A helical site that mixes exposed leucine, isoleucine and valine with charged side chains poses a double problem: a binder has to cover the nonpolar surface without burying charges unpaired. The target was the K-box domain of the Arabidopsis thaliana Agamous-like MADS-box protein AGL5, and the binder was a 94-residue minibinder. All structures and binding outcomes were computed, and none were measured.

Target: TQYYQQEASKLRRQIRDIQNLNRHILGESLGSLNFKELKNLESRLEKGISRVRSKKHEMLVAEIEYMQKREIELQNDNMYLRSKITERTGL

Starting binder: SIIRIKELLREEPDIPKELANDPEIREIILEVIVLALFYIIVLFKNYPNNKEIRKQLEEMIEIVKKWLNNLPDDEIVDKLREMAKKLREAIRNA

Co-folded model of the target and the binder:
């Protein structure tokens, strides 16, 4: 139940965010924001965008490291197979 | 500022499919989209008669649509895409 609890929590948060957005589009609960509140919203946006950029960077670095490891493994496999061919031909 | 936020959003439109399928990354992307739509709504309501701001908001909506296109389609993404379309129509028709 605990692993489904995490998934359910994420879904509830997403639904809540969408419901909140719907209320703002309908216009009845949203007045004008003062300058401080607008700057806070801009800051939250900048932070979110930065988090996406950081995750994108992490993934690219991890992919490069995996490809480098895989290249070494394939080189070792090639060397091994070539040695097996030489052994079988007795030359 | 509007222009700064718009340009920050424009810089990150290409998200690899593997990244967009990661549940943690998907949640962060959805949060950005929701915040961006909310930001657009707030600015439109505070400056409904400013043609330059409305132009900037329409451009931001098109960028938000590009962010949405990076995600696998599901009920939430479809709903957000519909909201973005309705919001742009409301701004154009003001």
């Amino acid at each position: 139940t605990q692993y489904y609890q995490q998934e359910a929590s994420k879904l509830r948060r997403q639904i809540r965010d969408i419901q909140n957005l719907n209320r703002h589009i309908l216009g009845e609960s949203l007045g004008s924001l003062n300058f401080k509140e607008l700057k806070n919203l801009e800051s939250r946006l900048e932070k979110g965008i930065s988090r996406v950029r950081s995750k994108k960077h992490e993934m690219l670095v991890a992919e490069i490291e995996y490809m480098q490891k895989r290249e070494i493994e394939l080189q070792n496999d090639n060397m091994y197979l070539r040695s097996k061919i030489t052994e079988r031909t007795g030359l | 500022s509007i222009i700064r936020i718009k340009e920050l959003l424009r810089e990150e439109p290409d998200i690899p499919k593997e990244l967009a399928n990661d549940p943690e990354i998907r949640e962060i992307i959805l949060e950005v989209i929701v915040l961006a739509l909310f930001y657009i709504i707030v600015l439109f309501k505070n400056y409904p008669n400013n043609k330059e701001i409305r132009k900037q908001l329409e451009e931001m909506i098109e960028i938000v649509k590009k962010w949405l296109n990076n995600l696998p389609d599901d009920e939430i993404v479809d709903k957000l895409r519909e909201m973005a379309k309705k919001l742009r129509e409301a701004i154009r028709n003001a």

Each round mutated the template, meaning the best design so far. Mutated residues belong to the binder, and the partners they contact belong to the target.

## Round 1

E18L, A36W, K45I and W67I replaced residues that grazed Met59, grazed Leu45, skirted the His24–Leu30 stretch and packed against Val52, respectively. The predictions suggested that these mutations may render the binder far less potent than the template. No reliable pose emerged. Tryptophan may have crowded position 36, but its effect was not isolated.

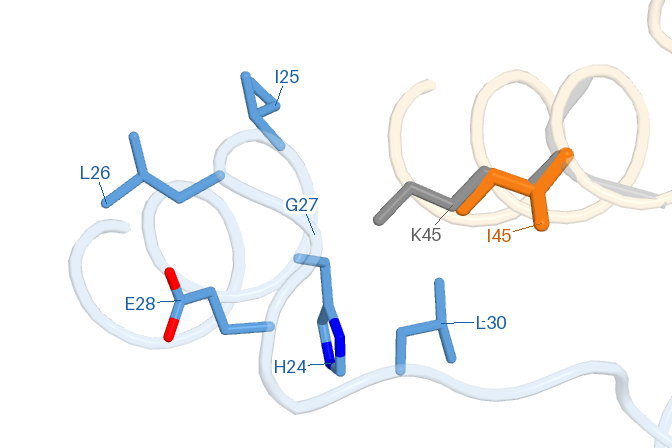
K45I (old side chain gray, new orange), overlaid on the template's pose, is shown near target His24, Ile25 and Leu30 (blue). Dashes in these pictures mark polar contacts in a single prediction; the text follows the consensus of the predictions, so the two can differ.

## Round 2

I5A, L8P, A36T and Y39E were combined. Binder Ile5 and Leu8 lay along the target's Glu42–Ile49 stretch, Ala36 grazed Leu45, and Tyr39 covered Leu38, Leu41 and Leu45 while hydrogen-bonding to Glu42. Predicted affinity worsened greatly, and the binder could not be placed confidently. Proline in a helix and a carboxylate among leucines were both plausible causes.

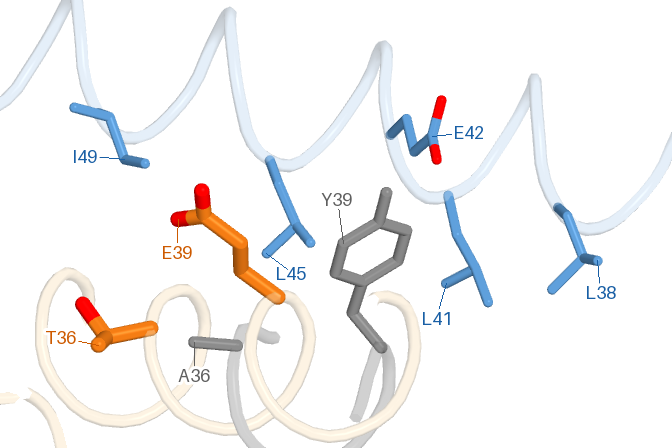
Y39E and A36T are shown with target Leu38, Leu41, Glu42 and Leu45.

## Round 3

R4D removed a salt bridge to Glu46, and F38W enlarged a ring touching Leu21, His24, Leu30 and Leu41. With the template as the baseline, predicted affinity held roughly level. Asp4 made no lasting contact, while Trp38 retained Leu21 and Leu41, suggesting that the bridge was dispensable.

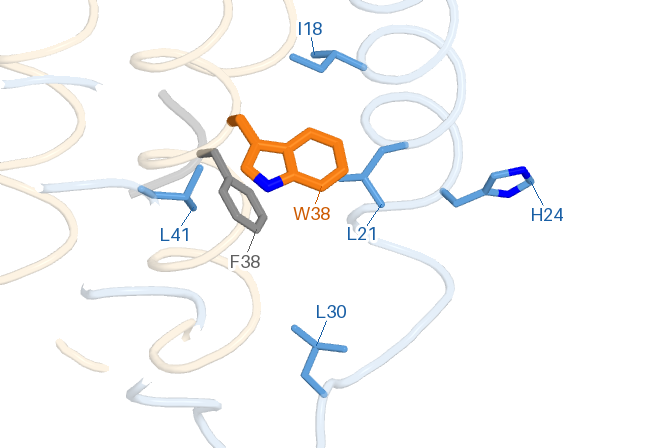
F38W is shown with target Leu21, His24, Leu30 and Leu41.

## Round 4

A36S, F38M, K66E and M83I were introduced. Besides binder Ala36 and Phe38, they altered Lys66, which had no steady partner, and Met83, which covered Ile18, Leu21, Asn22 and Ile25. The variant was predicted to bind about as strongly. Ser36 still grazed Leu45, Met38 kept only Leu21, and Ile83 preserved its predecessor's contacts. Conserved size or hydrophobicity probably explained the tolerance.

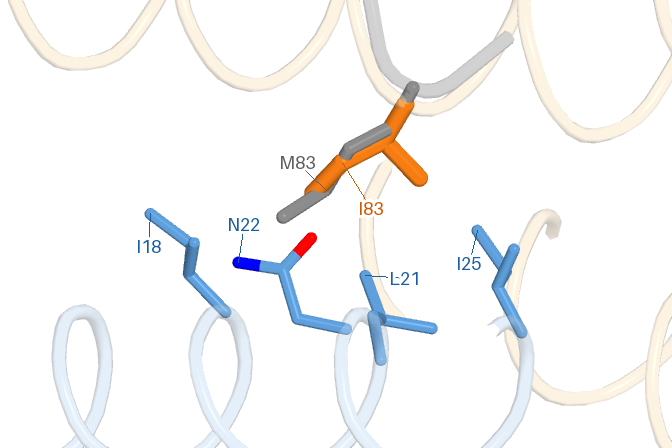
M83I is shown with target Ile18, Leu21, Asn22 and Ile25.

## Round 5

P16I changed a loop residue resting on Lys56 and Met59, and I28F one resting on Arg51 and Lys55. In the model, they left potency about equal to the template's. Ile16 disengaged, and Phe28 only brushed Arg51 and Val52, so added bulk apparently bought no packing.

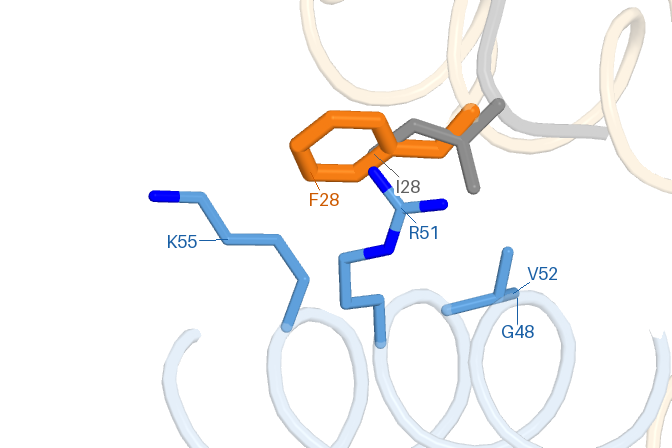
I28F is shown with target Arg51, Val52 and Lys55.

## Round 6

L8A and E24D shortened side chains that packed against Glu46 and Ile49 and paired with Lys55, respectively. Computed affinity was maintained. Ala8 still reached Ile49, but Asp24 lost the salt bridge, which was probably worth little in competition with water.

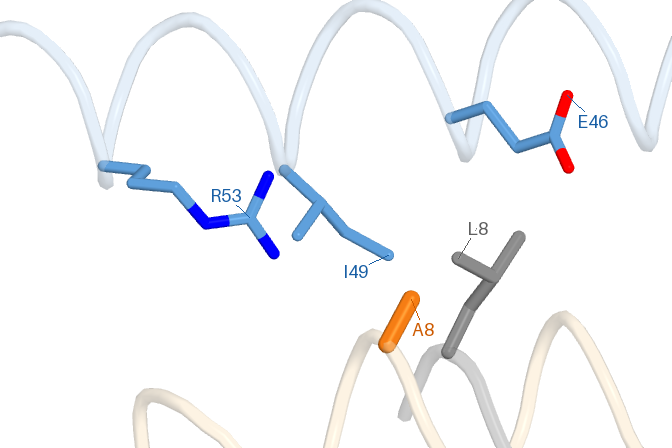
L8A is shown with target Glu46, Ile49 and Arg53.

## Round 7

P23W, E27M, L35Q and K79Q were combined. Binder Pro23 had no steady partner, Glu27 grazed Lys10, Leu35 packed against Arg44 and Leu45, and Lys79 grazed Ile18. Predicted affinity stayed near baseline. Trp23 reached Tyr4 and Ala8, and Met27 reached Glu7, Ala8 and Leu11, while both glutamines made only glancing contacts. The new packing may have offset the loss at position 35.

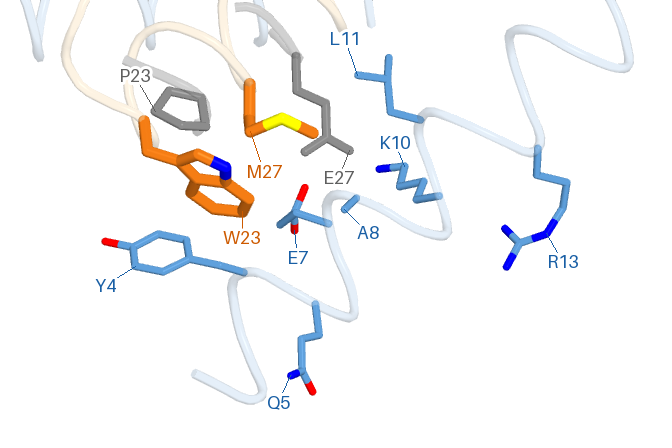
E27M and P23W are shown with target Tyr4, Glu7, Ala8 and Leu11.

## Round 8

L19D, L35E, F38R and V42E charged four hydrophobic positions. Binder Leu19 had covered Lys55, Lys56 and Met59, Leu35 and Phe38 had met the target's leucines, and Val42 had touched Leu33. The variant was predicted to bind less strongly. Glu35 bonded to Arg44 and Gln14, but Asp19 kept only Met59, Glu42 lay against Leu41, and Arg38 approached the like-charged Arg44. Desolvation and repulsion probably outweighed the new bonds.

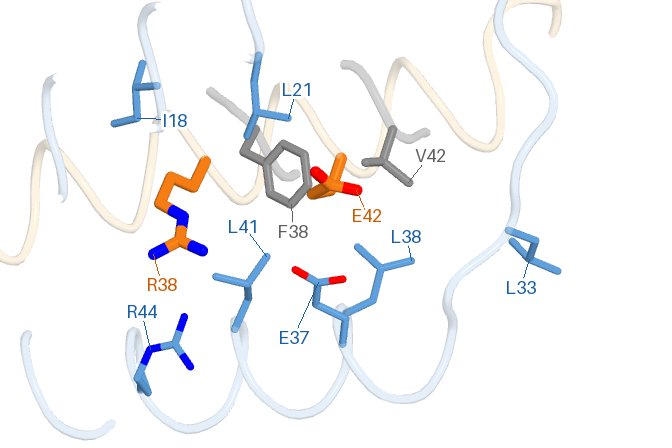
F38R and V42E are shown with target Ile18, Leu33, Leu41 and Arg44.

## Round 9

I28L and V42N altered the residues packing against Arg51 and Lys55 and against Leu33, respectively. Modelling indicated that they may render the binder more potent, and the variant became the template. Leu28 kept the same partners, while Asn42 retained its packing and hydrogen-bonded to the Leu33 backbone. Binder Leu19 also gained Leu60. A small neutral amide plausibly suited the exposed backbone of the target's loop, although neither mutation was tested alone.

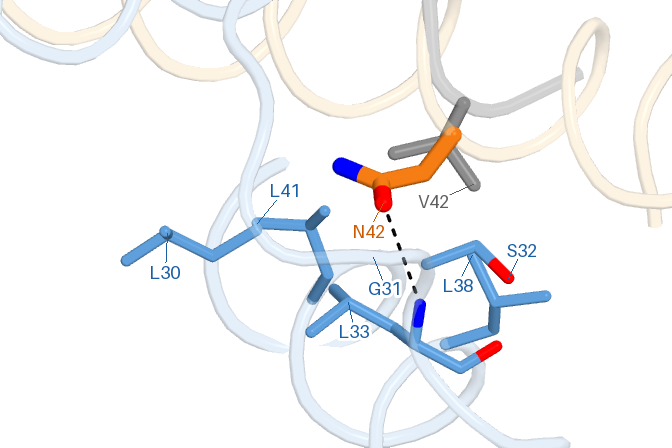
V42N is shown with target Gly31, Ser32 and Leu33.

## Round 10

L35Y and Y39K replaced neighbours that both packed against Leu45, with binder Tyr39 also hydrogen-bonding to Glu42. Predicted affinity fell sharply, and no dependable pose was obtained. As in round 2, a charge had replaced the tyrosine, suggesting a need for the ring, though accompanying mutations clouded both cases.

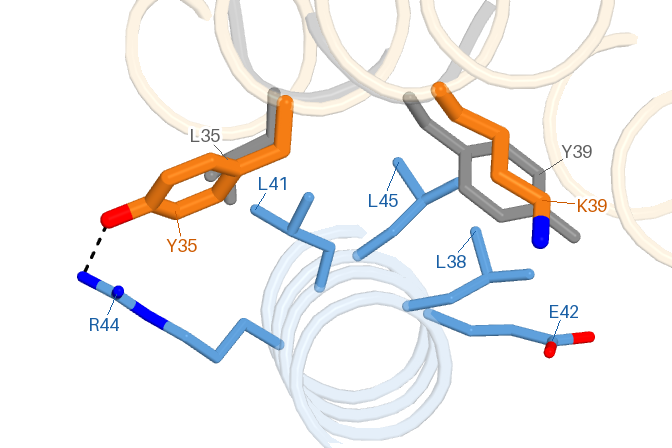
L35Y and Y39K are shown with target Leu41, Glu42, Arg44 and Leu45.

## Round 11

L37A trimmed a contact with Leu21, and K86N changed a residue grazing Ile25 and Leu26. Against the template, computed affinity remained at about baseline. Ala37 still touched Leu21, and Asn86 hydrogen-bonded to Asn22. The new bond may simply have replaced one to water.

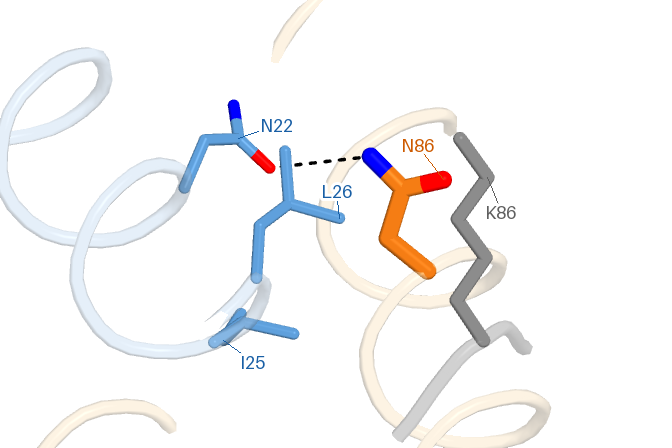
K86N is shown with target Asn22, Ile25 and Leu26.

## Round 12

E11R reversed a charge paired with Arg53, and L37I reshaped a contact with Leu21. The variant was expected to bind about as strongly. Ile37 kept Leu21, while Arg11 sat near Arg53, where solvent presumably screened the repulsion.

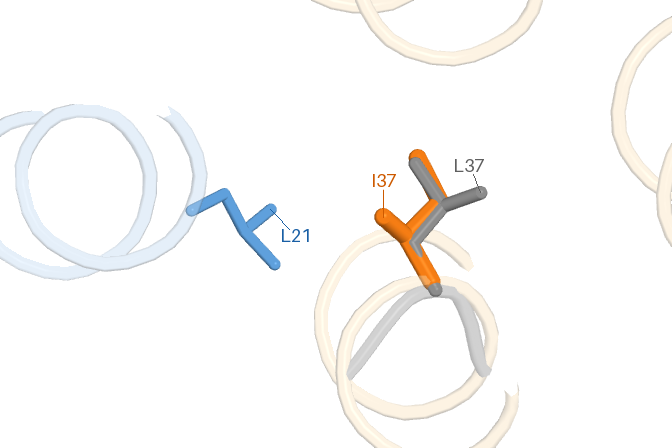
L37I is shown with target Leu21.

## Round 13

P13Y, I25Y, E31F and V32A were introduced. Binder Pro13 bonded through its backbone to Lys56, Ile25 covered Lys55, Lys56 and Met59, Glu31 paired with Arg51, and Val32 packed against Gly48 and Ile49. Predicted potency roughly equalled the template's. Tyr25 added Val52, whereas Tyr13 disengaged and Phe31 and Ala32 only skimmed the target. Gains and losses may have cancelled.

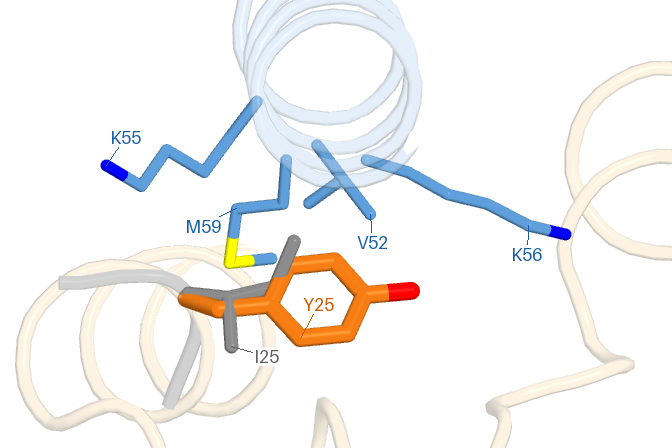
I25Y is shown with target Val52, Lys55, Lys56 and Met59.

## Round 14

I15F enlarged a loop residue touching Lys56, and A90K lengthened one without a steady partner. Predicted affinity improved, and both were carried forward. Phe15 added Val52, Lys90 hydrogen-bonded to the Ile25 backbone, and binder Lys45 gained bonds to the backbones of Ser29 and Gly31. Either the wider packing or the lysines' donation to backbone carbonyls could have been responsible.

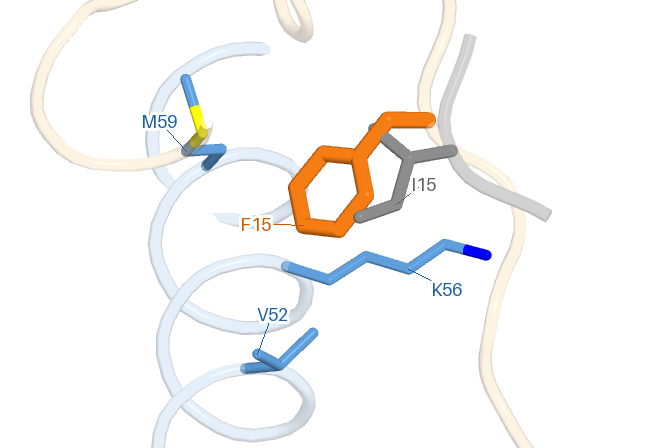
I15F is shown with target Val52, Lys56 and Met59.

## Round 15

E18R, E27S, I29G and E31D were combined. Binder Glu18 had no steady partner, Glu27 grazed Lys10, Ile29 packed against Val52, and Glu31 paired with Arg51. They raised predicted affinity above the baseline, giving a new template. Arg18 formed a salt bridge with Glu63, Ser27 hydrogen-bonded to Gln14, and Asp31 engaged both Arg13 and Gln14. Gly29 scarcely reached Val52, but binder Leu28 now packed there. The polar network plausibly helped, though no single mutation could be credited.

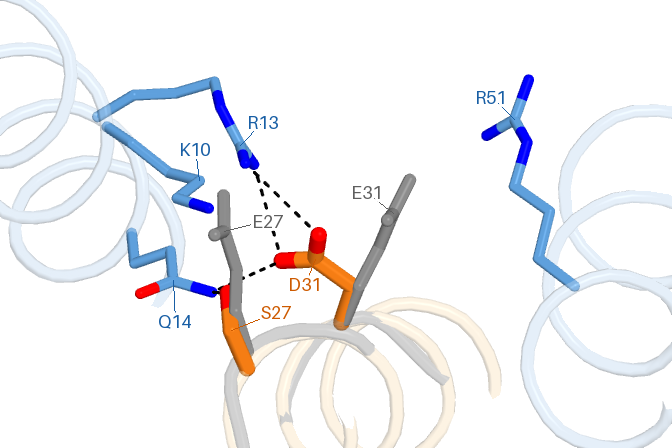
E27S and E31D are shown with target Lys10, Arg13, Gln14 and Arg51.

## Round 16

S1N changed a residue whose backbone bonded to Glu42, and M83Y one covering Ile18, Leu21, Asn22 and Ile25. The variant was predicted to bind less strongly. Asn1 kept the bond, but Tyr83 lost Ile18, as did binder Val34 and Leu80. Since isoleucine had been tolerated at position 83, the rigid ring probably disturbed the surrounding packing.

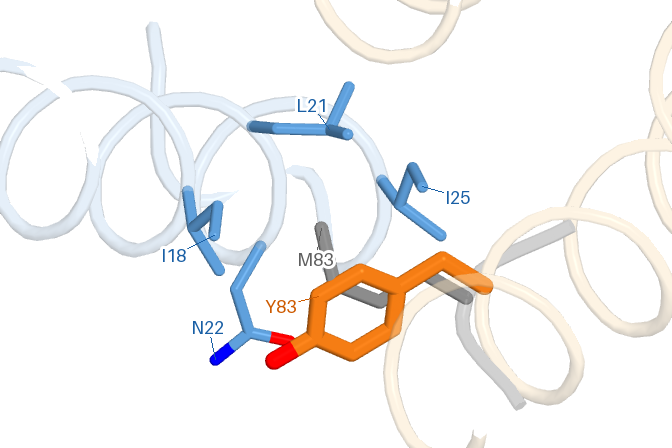
M83Y is shown with target Ile18, Leu21, Asn22 and Ile25.

## Round 17

S1Y and N42W replaced residues hydrogen-bonded to Glu42 and the Leu33 backbone, respectively. The model indicated that they may render the binder far less potent. Tyr1 packed against Glu42 and bonded to Glu46, and Trp42 packed against Leu33 and Leu38. However, the Leu33 hydrogen bond disappeared, as did binder Ser27's bonds to Gln14. The added bulk may have shifted the binder, though either ring could have contributed.

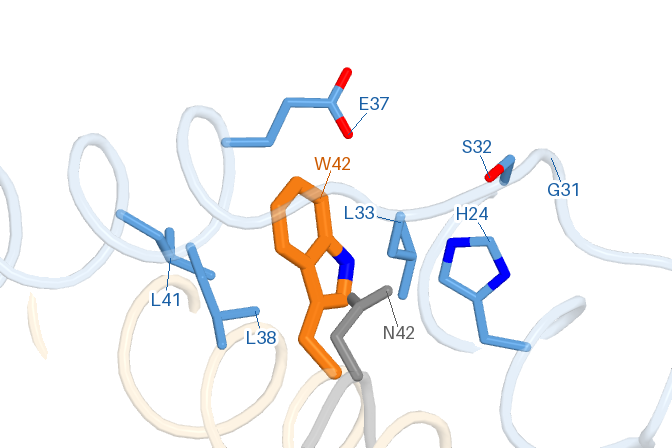
N42W is shown with target Ser32, Leu33 and Leu38.

## Final design

The best design came from round 15 and carried I15F, E18R, E27S, I28L, I29G, E31D, V42N and A90K. It was predicted to bind far better than the starting binder, with a confidently modelled interface.

Final binder: SIIRIKELLREEPDFPKRLANDPEIRSLGLDVIVLALFYIINLFKNYPNNKEIRKQLEEMIEIVKKWLNNLPDDEIVDKLREMAKKLREKIRNA

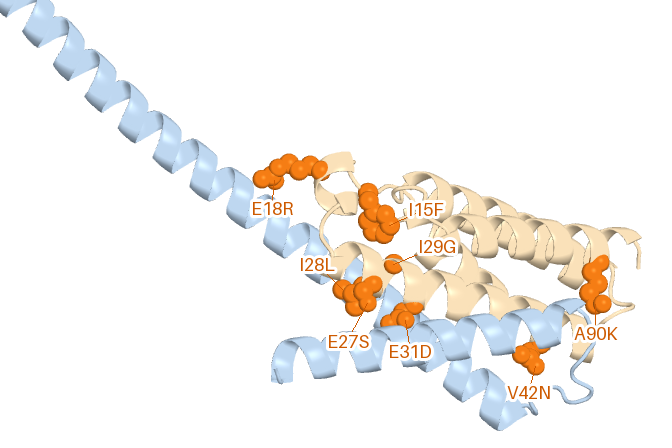
The final complex is shown with the target pale blue, the binder pale orange and the mutated side chains as orange spheres.

The predictions favored a hydrophobic centre: tyrosine at binder position 39 against target Leu41, Glu42 and Leu45, a small residue at 36, a nonpolar one at 38 against Leu21, and methionine or isoleucine at 83 against Ile18 and Ile25. Leucines at binder positions 19 and 28 covered the target's Arg51–Leu60 stretch.

Around this centre, they favored well-placed polar groups, although these arrived in combination. Binder Asn42, Lys45 and Lys90 bonded to the target backbone from Ile25 to Leu33, Ser27 and Asp31 engaged the Arg13–Gln14 pair, and Arg18 met Glu63. The original salt bridges at binder positions 4, 11 and 24 appeared expendable.

The predictions disfavored variants that put charges at binder positions 38, 39 or 42, proline in the first helix, or large rings at 35, 36, 42 or 83.